Designing a nanobody against the arsenate reductase ArsC

The target is the arsenate reductase ArsC from Candidatus Pelagibacteraceae.

Target sequence: MKKVLFLCTGNSARSIISECLLNQIGVGKFRAHSAGSKPTGKVNPFTIKVLKKNNIDYKNVSSKSWNTFSNIKFHTVVTVCNNAVNETCPIYPGSPNKLHWDLEDPAAFNGNDEEKLNEFQRIFDQIHELIKKEFLNT

Starting nanobody, numbered sequentially along its chain: QVQLQESGGGLVQAGGSLRLSCAASGTISSKYSGGWYRQAPGKEREFVATIAYDGNAMYADSVKGRFTISRDNAKNTVYLQMNSLKPEDTAVYYCAVEYPSRRVKTYWGQGTQVTVSS

Predicted structure:
Amino acid sequence: MKKVLFLCTGNSARSIISECLLNQIGVGKFRAHSAGSKPTGKVNPFTIKVLKKNNIDYKNVSSKSWNTFSNIKFHTVVTVCNNAVNETCPIYPGSPNKLHWDLEDPAAFNGNDEEKLNEFQRIFDQIHELIKKEFLNT
Amino acid sequence: QVQLQESGGGLVQAGGSLRLSCAASGTISSKYSGGWYRQAPGKEREFVATIAYDGNAMYADSVKGRFTISRDNAKNTVYLQMNSLKPEDTAVYYCAVEYPSRRVKTYWGQGTQVTVSS
Repeated sequence: MKKVLFLCTGNSARSIISECLLNQIGVGKFRAHSAGSKPTGKVNPFTIKVLKKNNIDYKNVSSKSWNTFSNIKFHTVVTVCNNAVNETCPIYPGSPNKLHWDLEDPAAFNGNDEEKLNEFQRIFDQIHELIKKEFLNT
Repeated sequence: QVQLQESGGGLVQAGGSLRLSCAASGTISSKYSGGWYRQAPGKEREFVATIAYDGNAMYADSVKGRFTISRDNAKNTVYLQMNSLKPEDTAVYYCAVEYPSRRVKTYWGQGTQVTVSS
């Protein structure tokens, strides 16, 4: 199986959603992980809510440092950051296939719980399409 | 277009120290990642250290505790402080600067030789 890392700064929302999605819909082909260059240490509660809502397994997710993976070779690393707000984009070292997904951070969205969940769903749907396009040849 | 100039290499005895510098020039976008790689004769190029724009760094296990990567964003310069040098550290050291795009863009320096004598 090909190893994939989803990397952002905080590792609390976008990279966690990406990890869980690819592990489920890419089962048998890919093993996904996620990390942060400056992890928050806590998965956003709405990350869990949106994964549960969409019947995506989220077992053992955590916000963790990219240093956890210093001895692992990845086939592909996807850096997730939002260019519109000039977000810091950590880039994983080495020779993997290196991609960038320009995604808004749903954790930065201001709203009530329903509005937050809708924003997380919007980003979830974007990630789903990107995974299909980049990993599932669809 | 980005151009990278390494400096600070040379010959040093085991246990000694060197500081490498990598000055970036040309069209510099903000938020680049900086890095150092090395290649010994007959070996594949290997990762040494990387530093994100905000200063968060990652190191190869072989250099942890001995090498420190740093950056001066005002000067567009990335540094590698190499302490407690060993003969196994002998290599050409390459600076890399990387930018997010649809596929990550990587720019490489020409390399600087580091030789550690026993």

Every structure and binding outcome here comes from computation, not experiment.

What does N56→T + E98→D do to the starting design? Prediction: it greatly diminishes binding. In the nanobody's CDR2, N56 lies against the target's S37 and K38, while E98 in CDR3 touches the target's I91 and forms a salt bridge with its K98. With both side chains altered, no reliable pose emerges, and neither edit can be singled out.

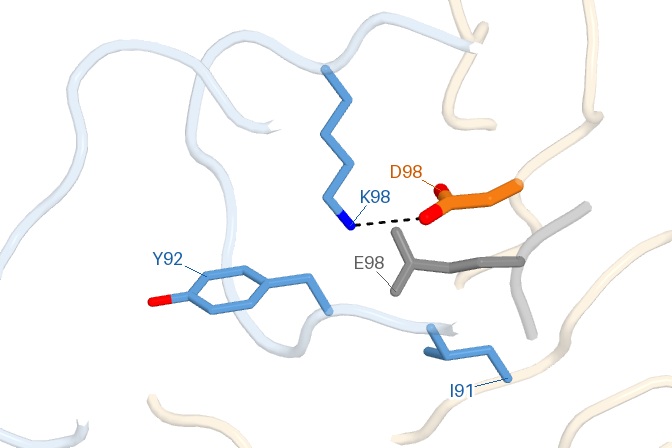
E98→D beside the target's I91, Y92 and K98, with the old side chain gray, the new one orange and target residues blue. These views use one predicted model apiece and draw its polar contacts as dashes; some don't hold up in repeat predictions, and the text doesn't count them.

How does P100→I + S101→G in CDR3 fare? Prediction: it boosts binding. Isoleucine keeps proline's contacts with the target's C89 and I91 and also reaches its H100, which S101 only grazed. Glycine makes no lasting contact, and the nanobody's K31 gains a hydrogen bond to the backbone of the target's V85. Fuller hydrophobic packing may be the reason, though glycine's flexibility could contribute. This becomes the best design so far.

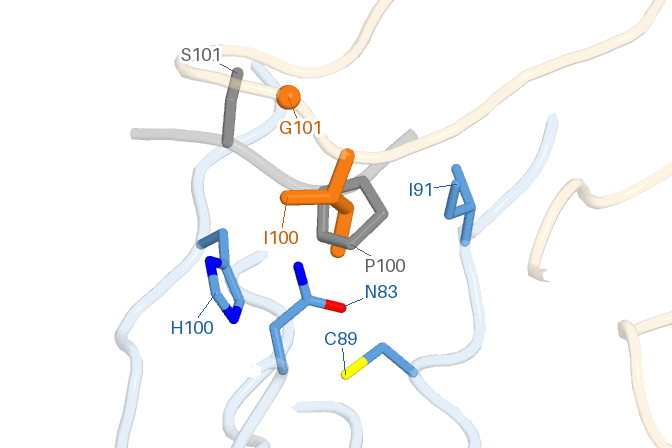
P100→I + S101→G with the target's N83, C89, I91 and H100.

What about D54→S in CDR2? Prediction: the variant binds far more weakly. Aspartate rests on the target's T88, whereas serine meets its N86 in a different pose. The larger, negatively charged side chain may help hold the original placement.

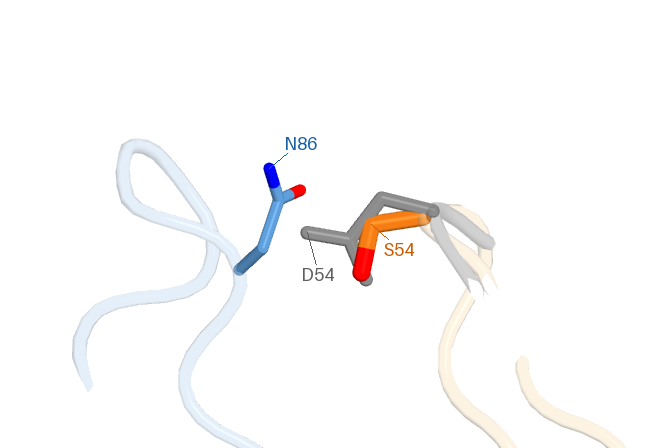
D54→S near the target's N86, with the old nanobody laid onto the new pose.

How does M58→W in CDR2 compare? Prediction: it is severely damaging. Methionine spreads across the target's W66, N67, S70, Y92 and P93, but tryptophan retains only W66. The nanobody's A57 and D61 also lose hydrogen bonds to N67 and S70. A flexible chain seems to follow this surface better than a rigid ring.

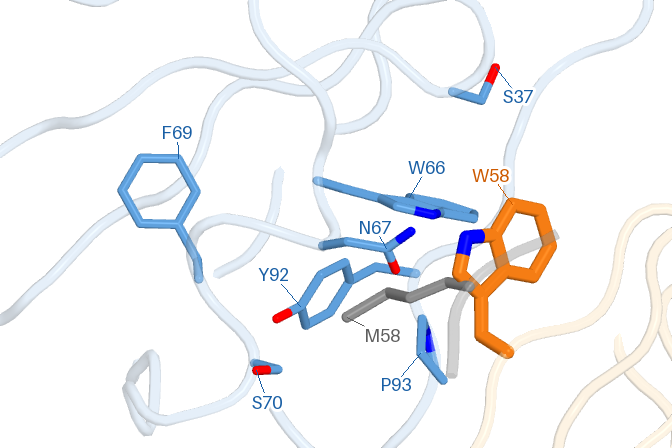
M58→W among target residues including W66, N67, S70, Y92 and P93.

What happens with T50→W, also in CDR2? Prediction: binding is diminished. Tryptophan keeps threonine's contacts with the target's W66 and P93 and adds a hydrogen bond to the I91 backbone. However, the nanobody's S33 and Y37 stop packing against I91 and G94, and its D61 loses the bond to S70. The bulk probably eases its neighbors off the target.

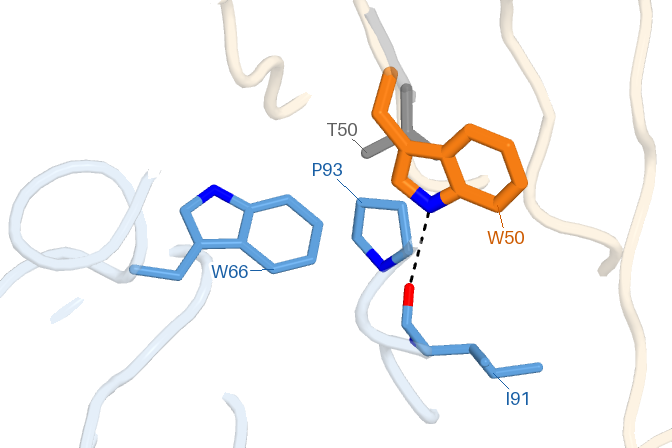
T50→W with the target's W66, I91 and P93.

Where does N56→K + Y99→E lead? Prediction: it leads to much weaker binding. The nanobody's N56 sits against the target's S37 and K38, while its Y99 only brushes I91. The variant has no dependable pose. Lysine could be repelled by K38, but the new charge in CDR3 may also matter.

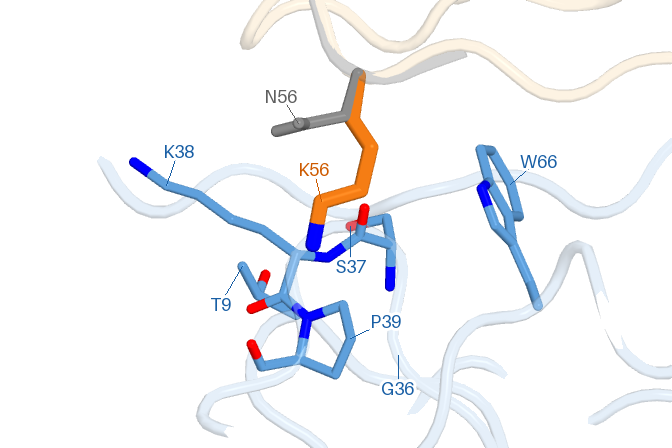
N56→K near the target's S37, K38 and W66, laid onto the earlier design's pose.

What comes of Y53→S + D54→A + Y59→M + Y99→W? Prediction: the set is highly damaging. The nanobody's positions 53 and 99 still only skim the target, and A54 still touches T88, but position 59 loses its backbone hydrogen bond to the target's N67. The pose shifts, and bonds to V85 and S70 go too. No one edit can be assigned the loss.

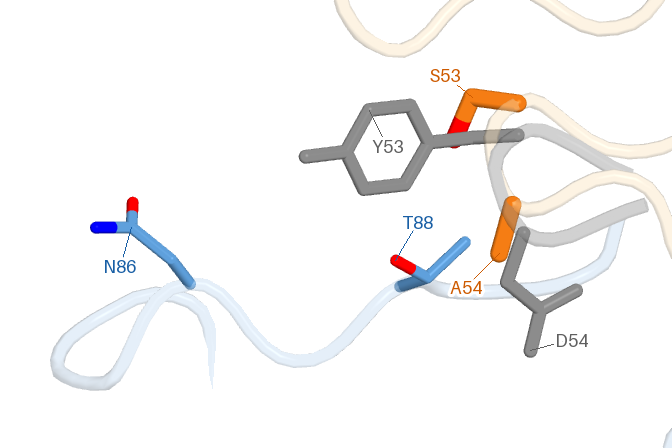
D54→A and Y53→S with the target's N86 and T88.

How does K31→H + D54→Y + Y59→T + I100→S perform? Prediction: binding drops sharply. In the best design so far, K31 in CDR1 hydrogen-bonds to the backbone of the target's N83 and V85, and I100 covers its C89, I91 and H100. Histidine has less reach and serine much less nonpolar surface, but with CDR2 also changed and no trustworthy pose, the cause stays open.

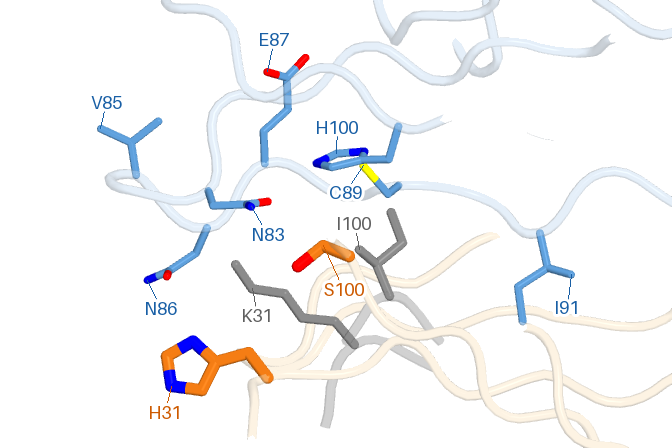
I100→S and K31→H near target residues including N83, V85, C89, I91 and H100.

And N56→K + E98→S? Prediction: this pair binds much more weakly. Serine cannot form the salt bridge to the target's K98, and lysine again brings positive charge toward its K38. Either could explain why the model finds no convincing pose.

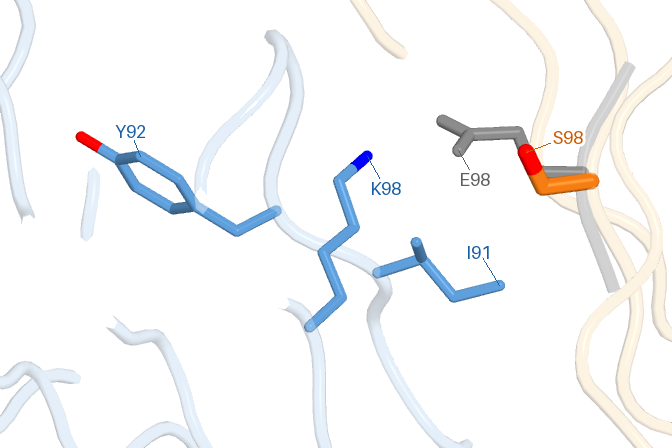
E98→S beside the target's I91, Y92 and K98, laid onto the earlier design's pose.

What is the effect of S33→K + T50→E + Y53→F + I100→L? Prediction: it strongly diminishes binding. The nanobody's small S33 and T50 lie against the target's I91, W66 and P93. Long, charged replacements plausibly suit that nonpolar surface poorly, although there is no reliable pose to check and the other edits may contribute.

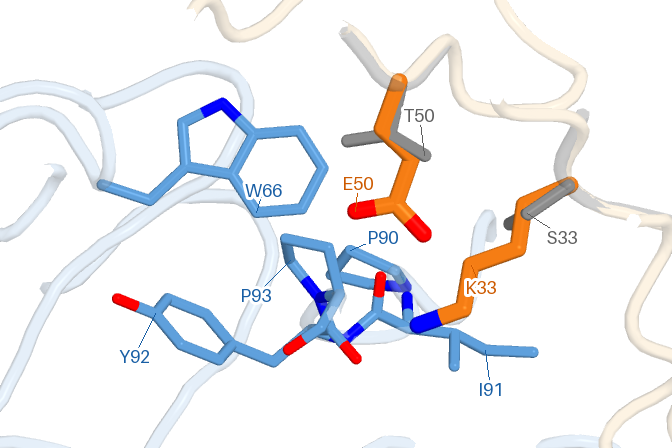
T50→E and S33→K near the target's W66, P90, I91, Y92 and P93, laid onto the earlier design's pose.

What does A52→L do in CDR2? Prediction: it is advantageous. Alanine hardly reaches the target's W66 and T88, while leucine packs against both and against P90, apparently filling spare room. The nanobody's D54 gains a salt bridge with K38, and its N56 a hydrogen bond to the S37 backbone, though some nearby contacts lapse. This is now the best design so far.

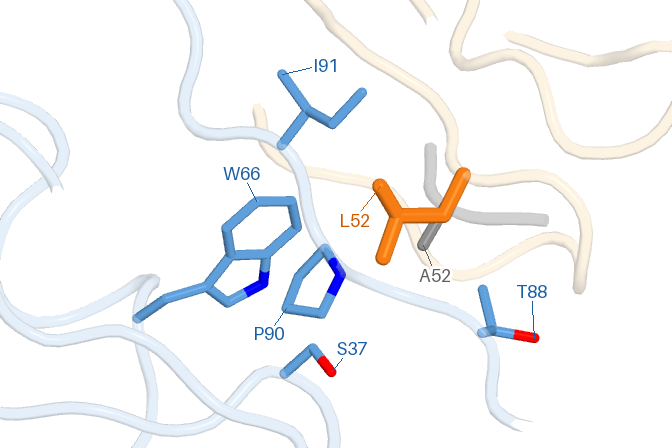
A52→L with the target's S37, W66, T88, P90 and I91.

How does E98→D fare alone? Prediction: the variant binds more weakly. Aspartate preserves both the I91 contact and the salt bridge to the target's K98, yet the nanobody's K31 and D61 lose hydrogen bonds to N83, V85 and S70. The shorter side chain may require a small repositioning that is felt elsewhere.

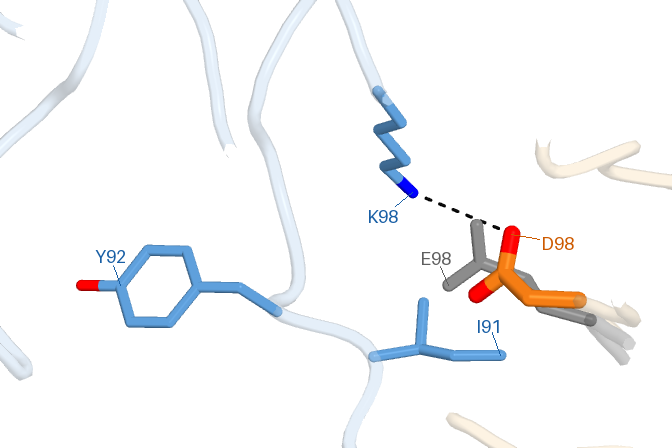
E98→D beside the target's I91, Y92 and K98.

What about D54→T + Y59→D + E98→D + Y99→F? Prediction: together they are very damaging. Threonine cannot keep D54's salt bridge to the target's K38, and the acid facing its K98 is shortened. The nanobody's Y59 and Y99 had only glancing contacts. With no credible pose, the lost charge is just one candidate cause.

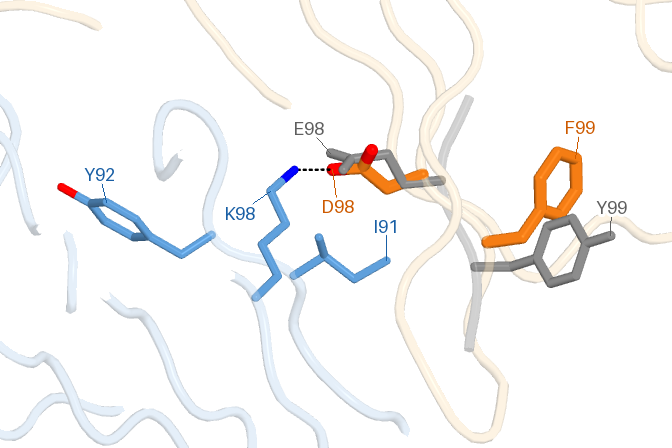
E98→D and Y99→F with the target's I91, Y92 and K98.

How does N56→T + E98→D + V104→I + T106→Q turn out? Prediction: it binds more tightly. In CDR3, I104 extends valine's contact with the target's K98 to its I91 and H100. Q106 hydrogen-bonds to S95 and the G94 backbone, where threonine had no stable contact. The nanobody's T56 trades a hydrogen bond for packing on S37, and its D98 keeps the salt bridge, while the bonds to N83, V85 and S70 are again lost.

Since E98→D is predicted to be damaging alone, and N56→T + E98→D was too on the starting design, the new contacts at 104 and 106 are the likeliest benefit, though neither is isolated. All four edits carry into the best design so far.

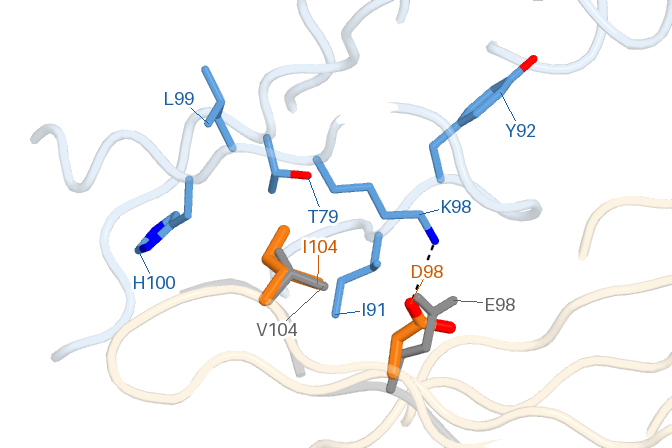
V104→I and E98→D among target residues including I91, K98 and H100.

What follows from S33→Y + Y53→R + Y59→Q + Q106→I? Prediction: binding is greatly diminished. Isoleucine's side chain cannot make glutamine's hydrogen bonds to the target's G94 and S95, and tyrosine may crowd its I91. No dependable pose is available to separate these effects from the CDR2 edits.

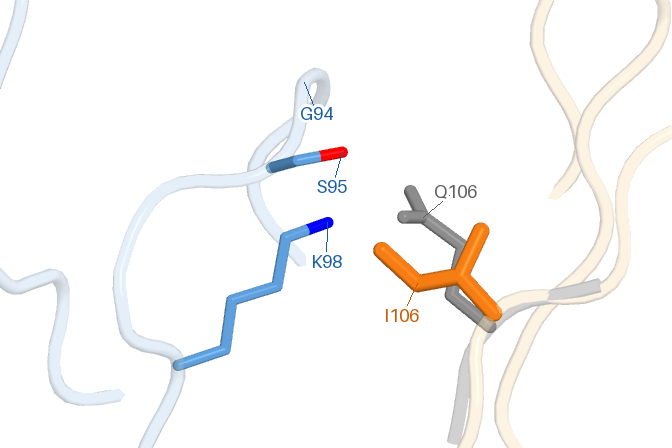
Q106→I near the target's G94, S95 and K98, laid onto the earlier design's pose.

What does D98→L + I100→N do in CDR3? Prediction: it weakens binding drastically. Leucine removes the charge paired with the target's K98, while asparagine puts a polar group where isoleucine met the target's C89 and H100. Both look like chemical mismatches, and the model settles on no clear pose.

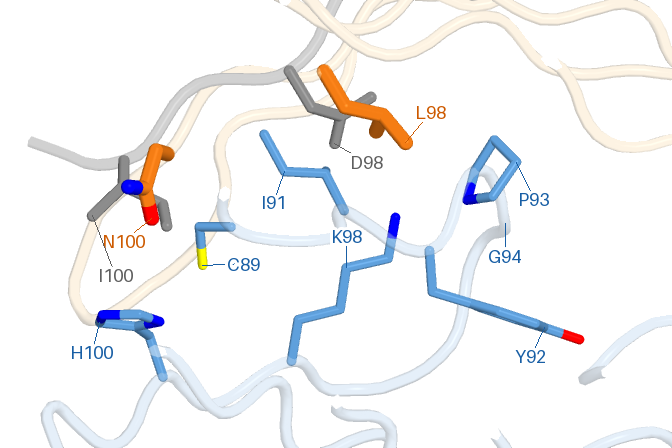
I100→N and D98→L among target residues including C89, I91, K98 and H100.

How does S33→A + G34→M + L52→N + D98→E compare? Prediction: it binds far more weakly. The nanobody's A33 and E98 keep the earlier contacts, and M34 makes no lasting one. Its N52 still touches the target's P90 and bonds to the I91 backbone, but gives up W66 and T88. I104 and Q106 lose contacts as well. New hydrogen bonds to the target's S70 seem not to compensate for the lost packing.

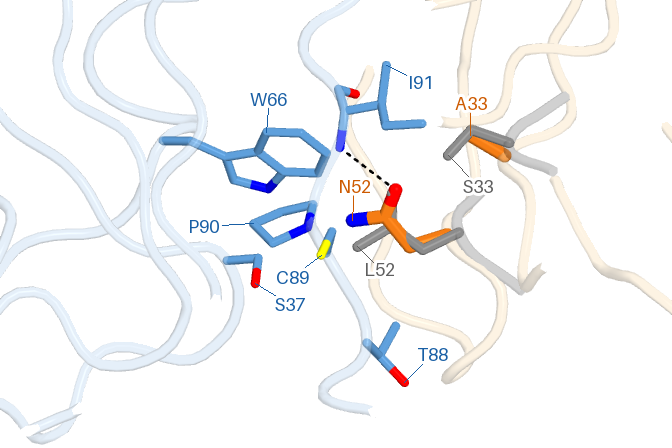
L52→N and S33→A near target residues including W66, T88, P90 and I91.

The best design overall carries A52→L + N56→T + E98→D + P100→I + S101→G + V104→I + T106→Q. It is predicted to bind much more tightly than the starting nanobody, with a confidently modelled interface.

Final sequence: QVQLQESGGGLVQAGGSLRLSCAASGTISSKYSGGWYRQAPGKEREFVATILYDGTAMYADSVKGRFTISRDNAKNTVYLQMNSLKPEDTAVYYCAVDYIGRRIKQYWGQGTQVTVSS

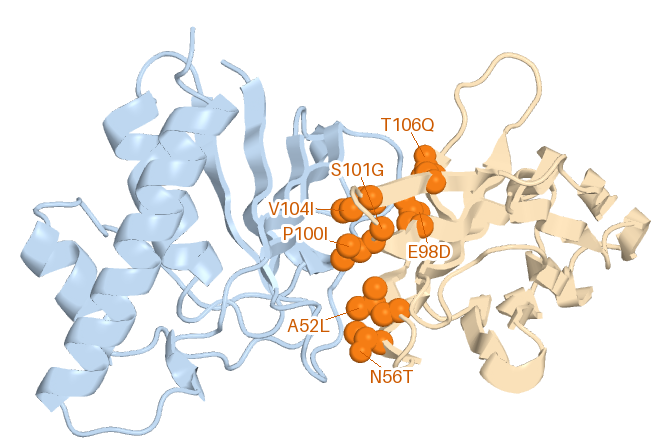
The final complex, with the target pale blue, the nanobody pale orange and side chains that differ from the start as orange spheres.

For this target, the predictions favor medium-sized hydrophobic side chains around its W66, its T88 to P93 loop and its H100. The nanobody supplies leucine at 52, flexible methionine at 58 and isoleucine at 100 and 104, with small residues at 33 and 50. Its framework helps too: F47 rests on the target's P93, Y37 bonds to the G94 backbone, D61 bonds to N71 and E44 pairs with K73.

The predictions also favor acids at nanobody positions 54 and 98, facing the target's K38 and K98. Aspartate at 98 survives in the final design, but glutamate is preferred in the only direct comparison. A long polar side chain at 106 can reach the target's G94 and S95.

The clearest things to avoid are tryptophan at 50 or 58 and serine at 54. On weaker evidence from combined edits, the predictions also disfavor lysine at 56, bulk at 33, polar residues at 52 or 100, and removing the charge at 98.